# Substitutions in a minibinder designed against a Catovirus GIY-YIG endonuclease domain protein

The target was the GIY-YIG endonuclease homologous superfamily domain-containing protein from Catovirus.

Target sequence (possibly a single domain): MENIIENQWSCYILKSLNPLYQNRTYVGSTNSVKRRIRQHNGNLTGGARATSIMRPNEFMCVLTGFPNKISALRCEWLLKHPNGTRKGNEKYSGIIGKINGVNYLLTQSEKWKLRSENCNIKIWIKEDLVGYLDINTFGNNIEVFLC

Starting minibinder sequence: MSVRRGRVRLFVNGRLRAPDSEGVVGNPVRPVRREDGRRVYVLTVSDEAEALAYLERLARREPNVELIIRVRNPNVDVEALAEAVERVIREALR

Backbone model:
Amino acid sequence: MENIIENQWSCYILKSLNPLYQNRTYVGSTNSVKRRIRQHNGNLTGGARATSIMRPNEFMCVLTGFPNKISALRCEWLLKHPNGTRKGNEKYSGIIGKINGVNYLLTQSEKWKLRSENCNIKIWIKEDLVGYLDINTFGNNIEVFLC
Amino acid sequence: MSVRRGRVRLFVNGRLRAPDSEGVVGNPVRPVRREDGRRVYVLTVSDEAEALAYLERLARREPNVELIIRVRNPNVDVEALAEAVERVIREALR
Repeated sequence: MENIIENQWSCYILKSLNPLYQNRTYVGSTNSVKRRIRQHNGNLTGGARATSIMRPNEFMCVLTGFPNKISALRCEWLLKHPNGTRKGNEKYSGIIGKINGVNYLLTQSEKWKLRSENCNIKIWIKEDLVGYLDINTFGNNIEVFLC
Repeated sequence: MSVRRGRVRLFVNGRLRAPDSEGVVGNPVRPVRREDGRRVYVLTVSDEAEALAYLERLARREPNVELIIRVRNPNVDVEALAEAVERVIREALR
């Protein structure tokens, strides 16, 4: 995944490959997914404490096509808070829950809809997870790529 | 659990909890793309009958396209379904 995504503002979801953390995820944003995964996995400095505990990490889904850093950061915030009020909501927690968060973001989030009409978003997703995307409900500005 | 047979890949929603779109049947309207540009139709179905109904229509229009099928019902016999799906595709190609 990271080897085919050129440097650009991206919003990403990691999953843990550690058997002790089988359903753990992390949401972030970056201008280089290739560099960021190395930081998260300890090959470079500047990782996150939350992802160091659950190493090794892998990208499960990446969104690209943001016009600027602020858009990517807003996407990150909305994926962490899909309806703004529900901490620990099981619907949006874990591997499948984060994909449900992407579905909500791209189809139902008013805060995102006001911005996404000007963005051509590409979703890069693992093959075993693509079936959880509500692809037929996405706008024509959304493209999906299997990695 | 997953099964691969030719151009068909099946996944069963048995291990990861997910809220599904209730009552929504997967629609083969929009393919996704592989890195090399190949089109893949992604279907989400509840049972064998839904999967086969989609395939009958899709195979007539795009018989060479790759399929990924997610089955929501964890009690479906994935091997039997994969075999039935492959048979429908093979018949549509010939």

All structures and binding effects described here were inferred by computation, not observed experimentally.

Design 1. With p.Phe11Tyr/p.Pro19Ala, the binder's predicted hold on the target loosened relative to the starting design, the first parent. Binder Phe11, on strand 2, had rested against target Glu127 and Asp128; tyrosine kept those contacts and added a hydrogen bond to Glu127. However, Ala19 lost the contact that the loop proline had made with target Asn100, and binder Asn13 disengaged from target Tyr132. These losses may have outweighed the new bond. The parent was retained.

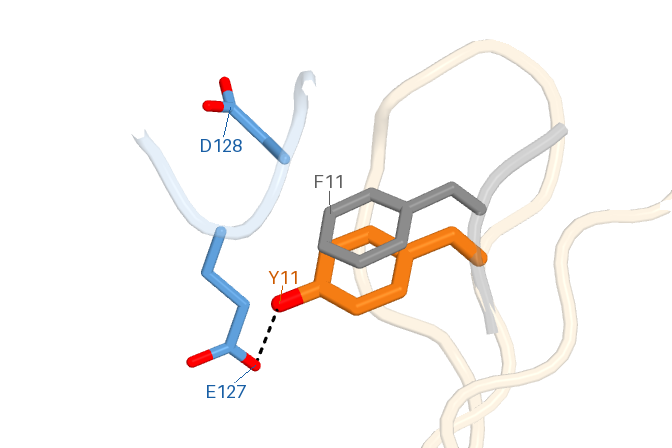
Close-up of binder p.Phe11Tyr with target Glu127 and Asp128, showing the old side chain in gray, the new one in orange and target residues in blue. These views use one predicted model apiece and draw its polar contacts as dashes; the description keeps to bonds found in a majority of the models.

Design 2. Introducing p.Leu16Tyr was predicted to raise binding to the target. Leucine at this binder loop position had contacted only target Ile96, whereas tyrosine lay against both Ile95 and Ile96 and hydrogen-bonded to target Lys15. The broad ring probably covered more of this hydrophobic patch while offering a hydroxyl to polar neighbors. This design became the parent.

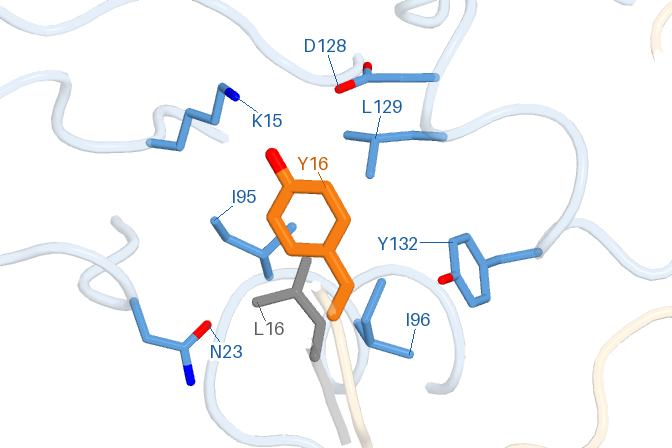
Close-up of binder p.Leu16Tyr with target Lys15, Asn23, Ile95, Ile96, Asp128, Leu129 and Tyr132.

Design 3. The effect of p.Val40Phe was a large fall in predicted affinity. Binder Val40, on strand 4, had sat against target Leu146. With phenylalanine, no binding arrangement could be modelled reliably, so new contacts could not be assessed. One possibility was that the ring did not fit a space suited to a compact, branched side chain. The substitution was discarded.

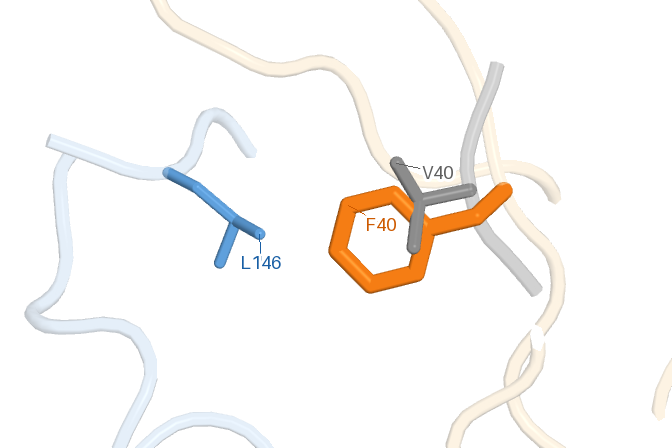
Close-up of binder p.Val40Phe with target Leu146.

Design 4. As for p.Asn27Asp/p.Ile68Val, the binder ended up with better predicted binding. Loop residue 27 kept its backbone hydrogen bond to target Asn136. On strand 5, Ile68 had touched target Glu127, Val130 and Leu146, while the shorter valine reached only Glu127. Binder Arg30 gained contact with target Phe138. These changes did not clearly explain the improvement, and neither substitution could be credited alone. Both passed into the new parent.

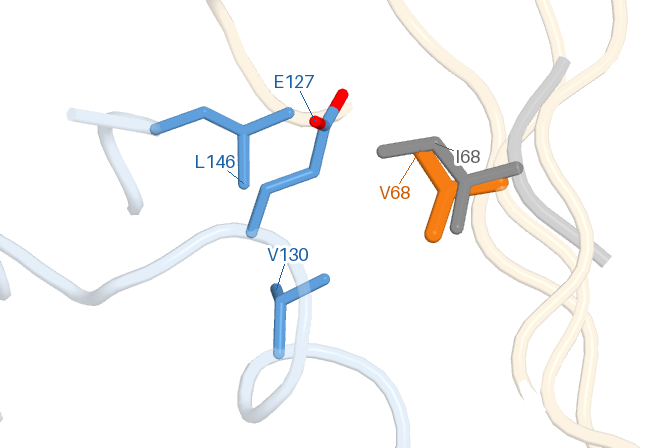
Close-up of binder p.Ile68Val with target Glu127, Val130 and Leu146.

Design 5. The combination p.Tyr16Ser/p.Glu22Leu/p.Arg30Met was predicted to be strongly unfavorable for binding. In this parent, binder Tyr16 had covered target Ile95, Ile96, Leu129 and Tyr132 and hydrogen-bonded to Asp128; serine merely grazed Ile96. Binder Arg30, on strand 3, had hydrogen-bonded to target Asn140 and the backbone of Phe138 and Gly139. Methionine, lacking side-chain donors, only leaned on target Ile135. Binder loop residue 22 had little contact in either form. Losing the ring and the guanidinium group plausibly accounted for the decline, in unknown proportions. The parent stood.

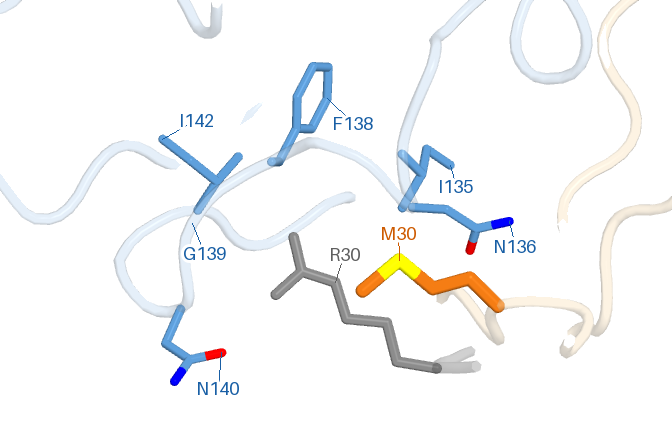
Close-up of binder p.Arg30Met with target Ile135, Asn136, Phe138, Gly139, Asn140 and Ile142.

Design 6. With p.Asp27Ser, the modelled grip on the target weakened. Serine preserved the backbone hydrogen bond to target Asn136, so the cause seemed indirect. Binder Arg30 lost its contact with target Phe138 and its bond to Asn140, while gaining a bond to the Ile142 backbone. Arg30 had also lacked the Phe138 contact when residue 27 was asparagine, suggesting that aspartate helped position it. Asp27 was kept.

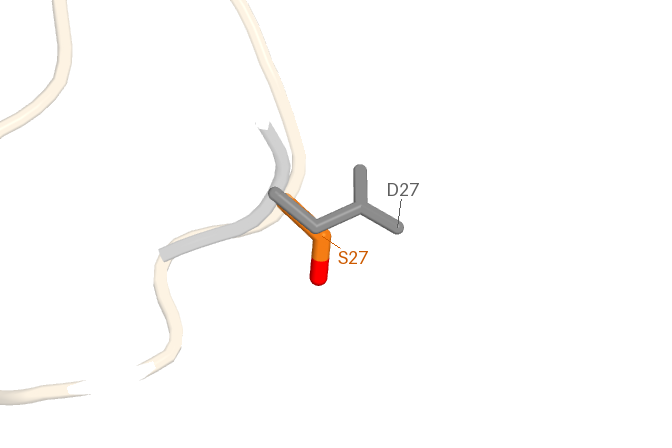
Close-up of binder p.Asp27Ser, with no target residue near enough to be drawn.

Design 7. Introducing p.Asn13Pro/p.Ser21Thr/p.Gly26Lys, all in binder loops, was predicted to strengthen binding. Proline gave up the hydrogen bond from Asn13 to target Tyr132. Ser21 and Gly26 had only skimmed the target, but Thr21 bonded through its backbone to target Gln108, and Lys26 paired backbones with Asn136 and lay against Thr137. The binder also resettled: its Phe11 exchanged target Glu127 for Leu129 and Val130, its Tyr16 left Ile95 and Leu129, and its Met1 backbone bonded to Tyr132. The gain could have reflected this whole rearrangement, and all three substitutions entered the parent.

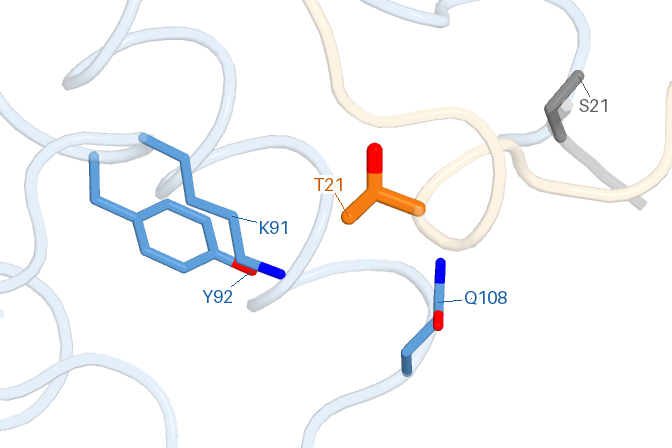
Close-up of binder p.Ser21Thr with target Lys91, Tyr92 and Gln108, the old binder superimposed on the new pose.

Design 8. The effect of p.Gly23Ala was to lower predicted affinity. The binder's loop glycine had lightly brushed target Gln108, Asp134 and Thr137. Alanine pressed against target Thr107 and Thr137, but the bond between binder Thr21 and target Gln108 disappeared. The added methyl group may have displaced the loop or restricted a conformation open to glycine. The parent was unchanged.

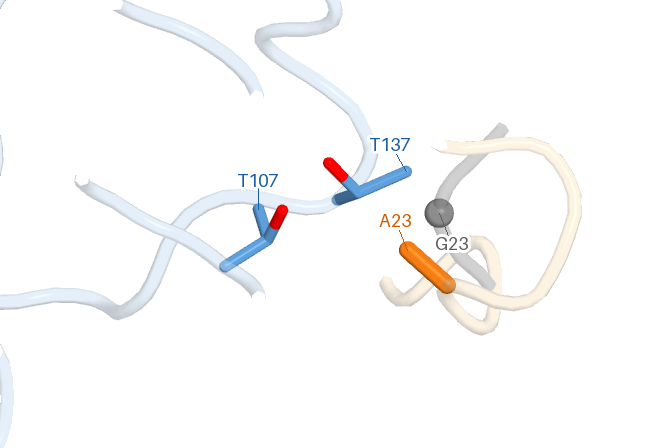
Close-up of binder p.Gly23Ala with target Thr107 and Thr137.

Design 9. As for p.Asp20Lys/p.Arg70His, the binder was predicted to bind worse. Binder Arg70, on strand 5, had formed a salt bridge with target Asp134 and hydrogen bonds to the Gly131 and Leu133 backbone. The shorter, largely neutral histidine instead bonded to the target Glu127 backbone and lay along Asp128 to Gly131 as the binder moved. Lys20, replacing a loop aspartate with little contact, took over the bridge to Asp134. Restoring the charge pair from elsewhere apparently did not compensate for the other changes. Neither substitution was kept.

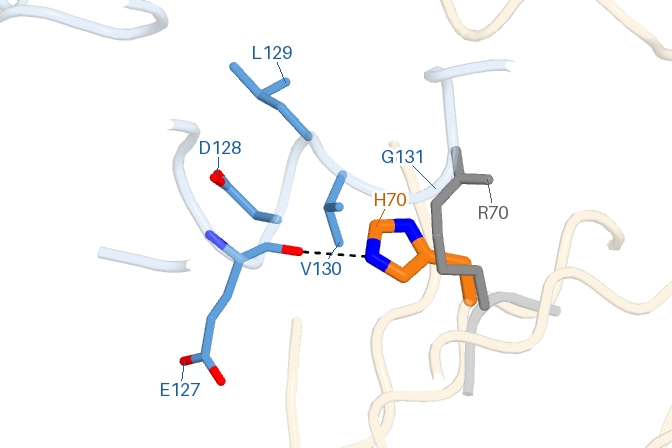
Close-up of binder p.Arg70His with target Glu127, Asp128, Leu129, Val130 and Gly131, the old binder superimposed on the new pose.

Design 10. The set p.Glu22Met/p.Glu35Asp/p.Val42Phe was highly unfavorable for computed binding. Binder Val42, on strand 4, had contacted target Ile135 and bonded through its backbone to Asn136. Phenylalanine spread over target Val130, Gly131, Ile135 and Asn136 but lost that bond, possibly through crowding. Shortening binder loop residue Glu35 removed its contact with target Ile4, while Met22 gained a backbone bond to target Gln108. The individual effects could not be separated, and the parent was retained.

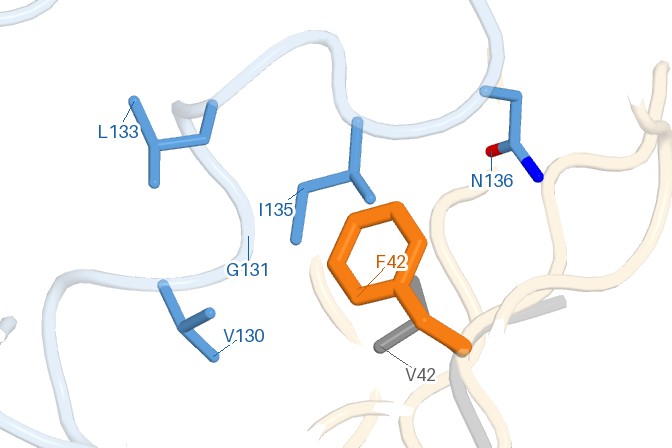
Close-up of binder p.Val42Phe with target Val130, Gly131, Leu133, Ile135 and Asn136.

Design 11. With p.Gly23Ala/p.Thr44Ala, the predicted hold on the target slackened. As in design 8, Ala23 met target Thr107 and Thr137, and binder Thr21 lost its bond to target Gln108. On strand 4, Ala44 still touched target Asn136 but lacked the hydroxyl with which threonine had hydrogen-bonded to it. Either loss could have contributed. Both substitutions were dropped.

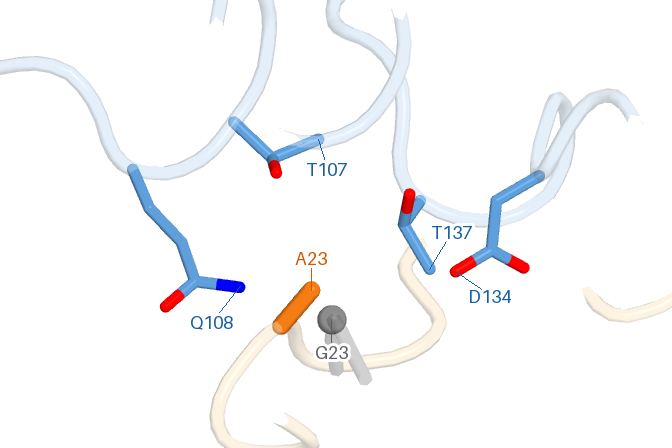
Close-up of binder p.Gly23Ala with target Thr107, Gln108, Asp134 and Thr137.

Design 12. Introducing p.Thr44Ala/p.Asp47Ser was predicted to reduce binding. Binder loop residue 47 made no lasting contact with the target as either aspartate or serine. Ala44 again forfeited the hydrogen bond to target Asn136, and binder Thr21 lost its bond to target Gln108. Position 44 was the likelier cause, although an indirect effect of Ser47 was not excluded. The parent stood.

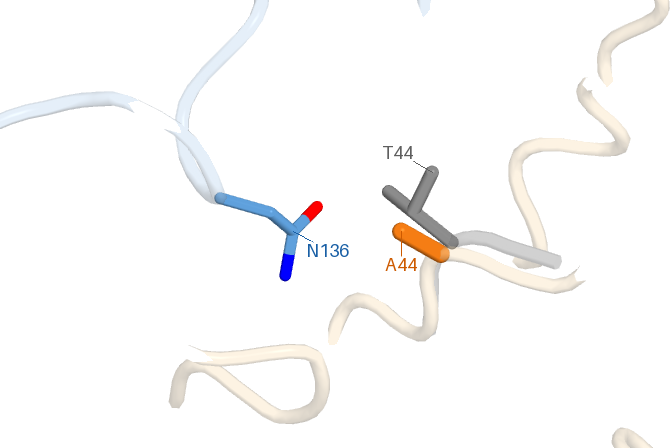
Close-up of binder p.Thr44Ala with target Asn136.

Design 13. On its own, p.Thr44Ala lowered predicted affinity. The hydrogen bond to target Asn136 was lost, and binder Arg9, Phe11 and Tyr16 drew away from target Glu127, Val130 and Tyr132, respectively. New contacts, including a salt bridge between binder Asp20 and target Lys91, did not compensate. Together with designs 11 and 12, this suggested that the threonine hydroxyl helped seat the binder. Thr44 was kept.

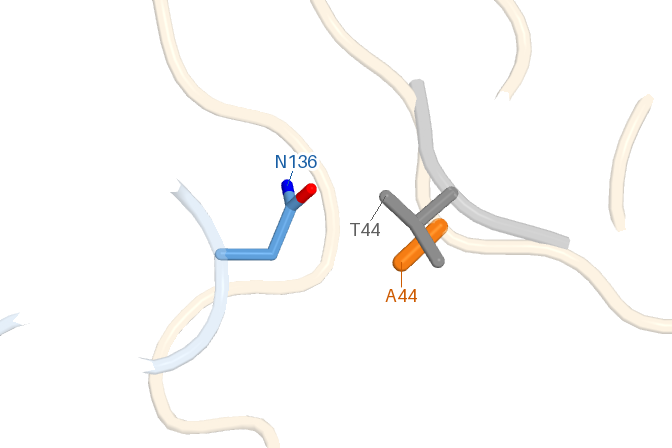
Close-up of binder p.Thr44Ala with target Asn136.

Design 14. As for p.Phe11Met/p.Arg17Lys/p.Glu22Asn, predicted binding ended up far worse. Binder Phe11 had spanned target Asp128 to Tyr132; the flexible methionine kept most of this surface but missed Val130. Binder loop residue Arg17 had formed a salt bridge with target Asp134, which lysine failed to maintain despite its like charge. Asn22 had no persistent contact. The binder shifted, and its Met1 and Tyr16 both left target Tyr132. The rigid ring and the longer arginine may each have stabilized the parent, which was retained.

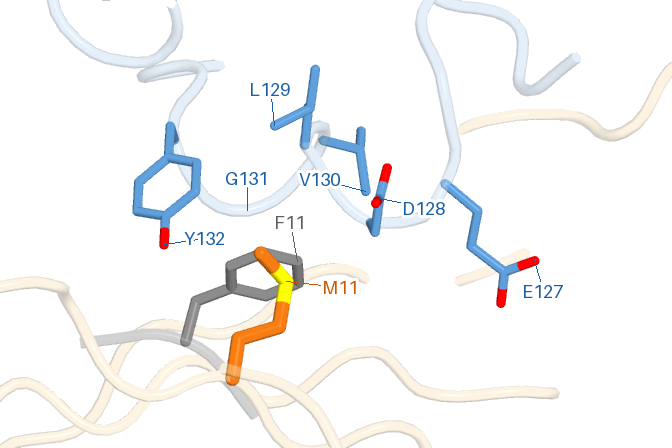
Close-up of binder p.Phe11Met with target Glu127, Asp128, Leu129, Val130, Gly131 and Tyr132.

Design 15. The pair p.Tyr16His/p.Glu35Pro was predicted to be unfavorable for binding. His16 kept the backbone hydrogen bond to target Asn100 but lost tyrosine's contacts with target Ile96 and Tyr132, consistent with a smaller, more polar ring covering the patch poorly. Pro35 gave up target Ile4 and only grazed Leu146. Either substitution could have contributed, and neither was carried forward.

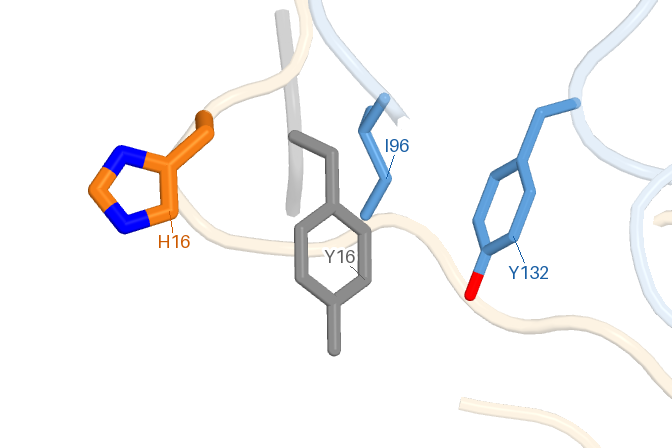
Close-up of binder p.Tyr16His with target Ile96 and Tyr132.

Design 16. With p.Arg9Ala/p.Ala18Asn/p.Asp20Glu, the predicted hold on the target was essentially unchanged. Truncating binder Arg9, on strand 2, removed its salt bridge to target Glu127. In the binder loop, previously marginal positions engaged: Asn18 rested against target Lys91, and Glu20 hydrogen-bonded to target Tyr92. Binder Thr21 traded its bond to target Gln108 for contacts with Tyr92, Asn100 and Tyr104. Gains may have balanced losses, or the salt bridge may have mattered little. The parent was kept.

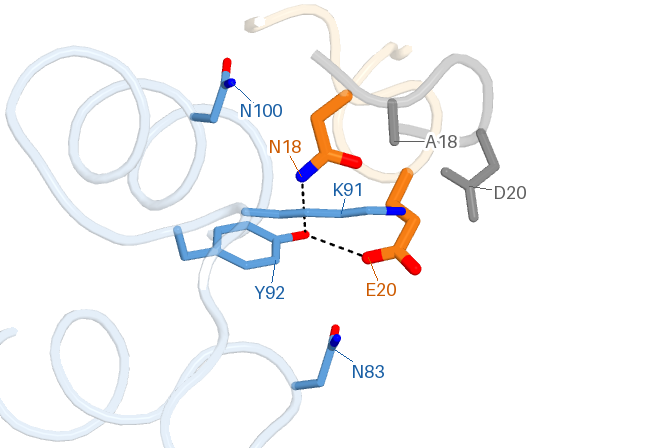
Close-up of binder p.Asp20Glu and p.Ala18Asn with target Asn83, Lys91, Tyr92 and Asn100.

The best overall was design 7, which carried p.Asn13Pro/p.Leu16Tyr/p.Ser21Thr/p.Gly26Lys/p.Asn27Asp/p.Ile68Val. It was predicted to bind far better than the starting design, with a confidently modelled interface.

Final minibinder sequence: MSVRRGRVRLFVPGRYRAPDTEGVVKDPVRPVRREDGRRVYVLTVSDEAEALAYLERLARREPNVELVIRVRNPNVDVEALAEAVERVIREALR

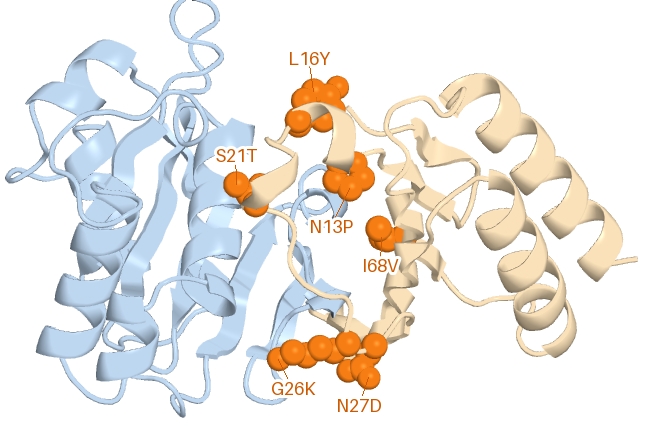
The whole final complex, with the target in pale blue, the binder in pale orange and side chains differing from the start as orange spheres.

The predictions favored a binder that followed the target from Glu127 to Leu146. At the end of this stretch, binder Arg33 paired backbones with target Val144 and Leu146, flanked by the compact hydrophobic Val32 and Val40, while Val42 met target Ile135. Large aromatic side chains were favored at binder position 16, where tyrosine covered target Ile96 and Tyr132, and more tentatively at position 11, where phenylalanine lay along target Asp128 to Tyr132.

Around target Asn136, the predictions favored a hydroxyl at binder position 44, backbone hydrogen bonds from binder residues 26 to 28 and 42, and aspartate over serine at position 27. Arginine appeared to suit binder position 30, facing the target backbone around Phe138, and positions 17 and 70, facing target Asp134, although these were only replaced alongside other substitutions. Binder Arg9 was dispensable in the one combination tried.

The predictions argued against phenylalanine at binder position 40 and possibly 42, alanine in place of Gly23 or Thr44, and probably smaller side chains at position 16. They also disfavored combinations that added local contacts while disturbing the surrounding hydrogen bonds.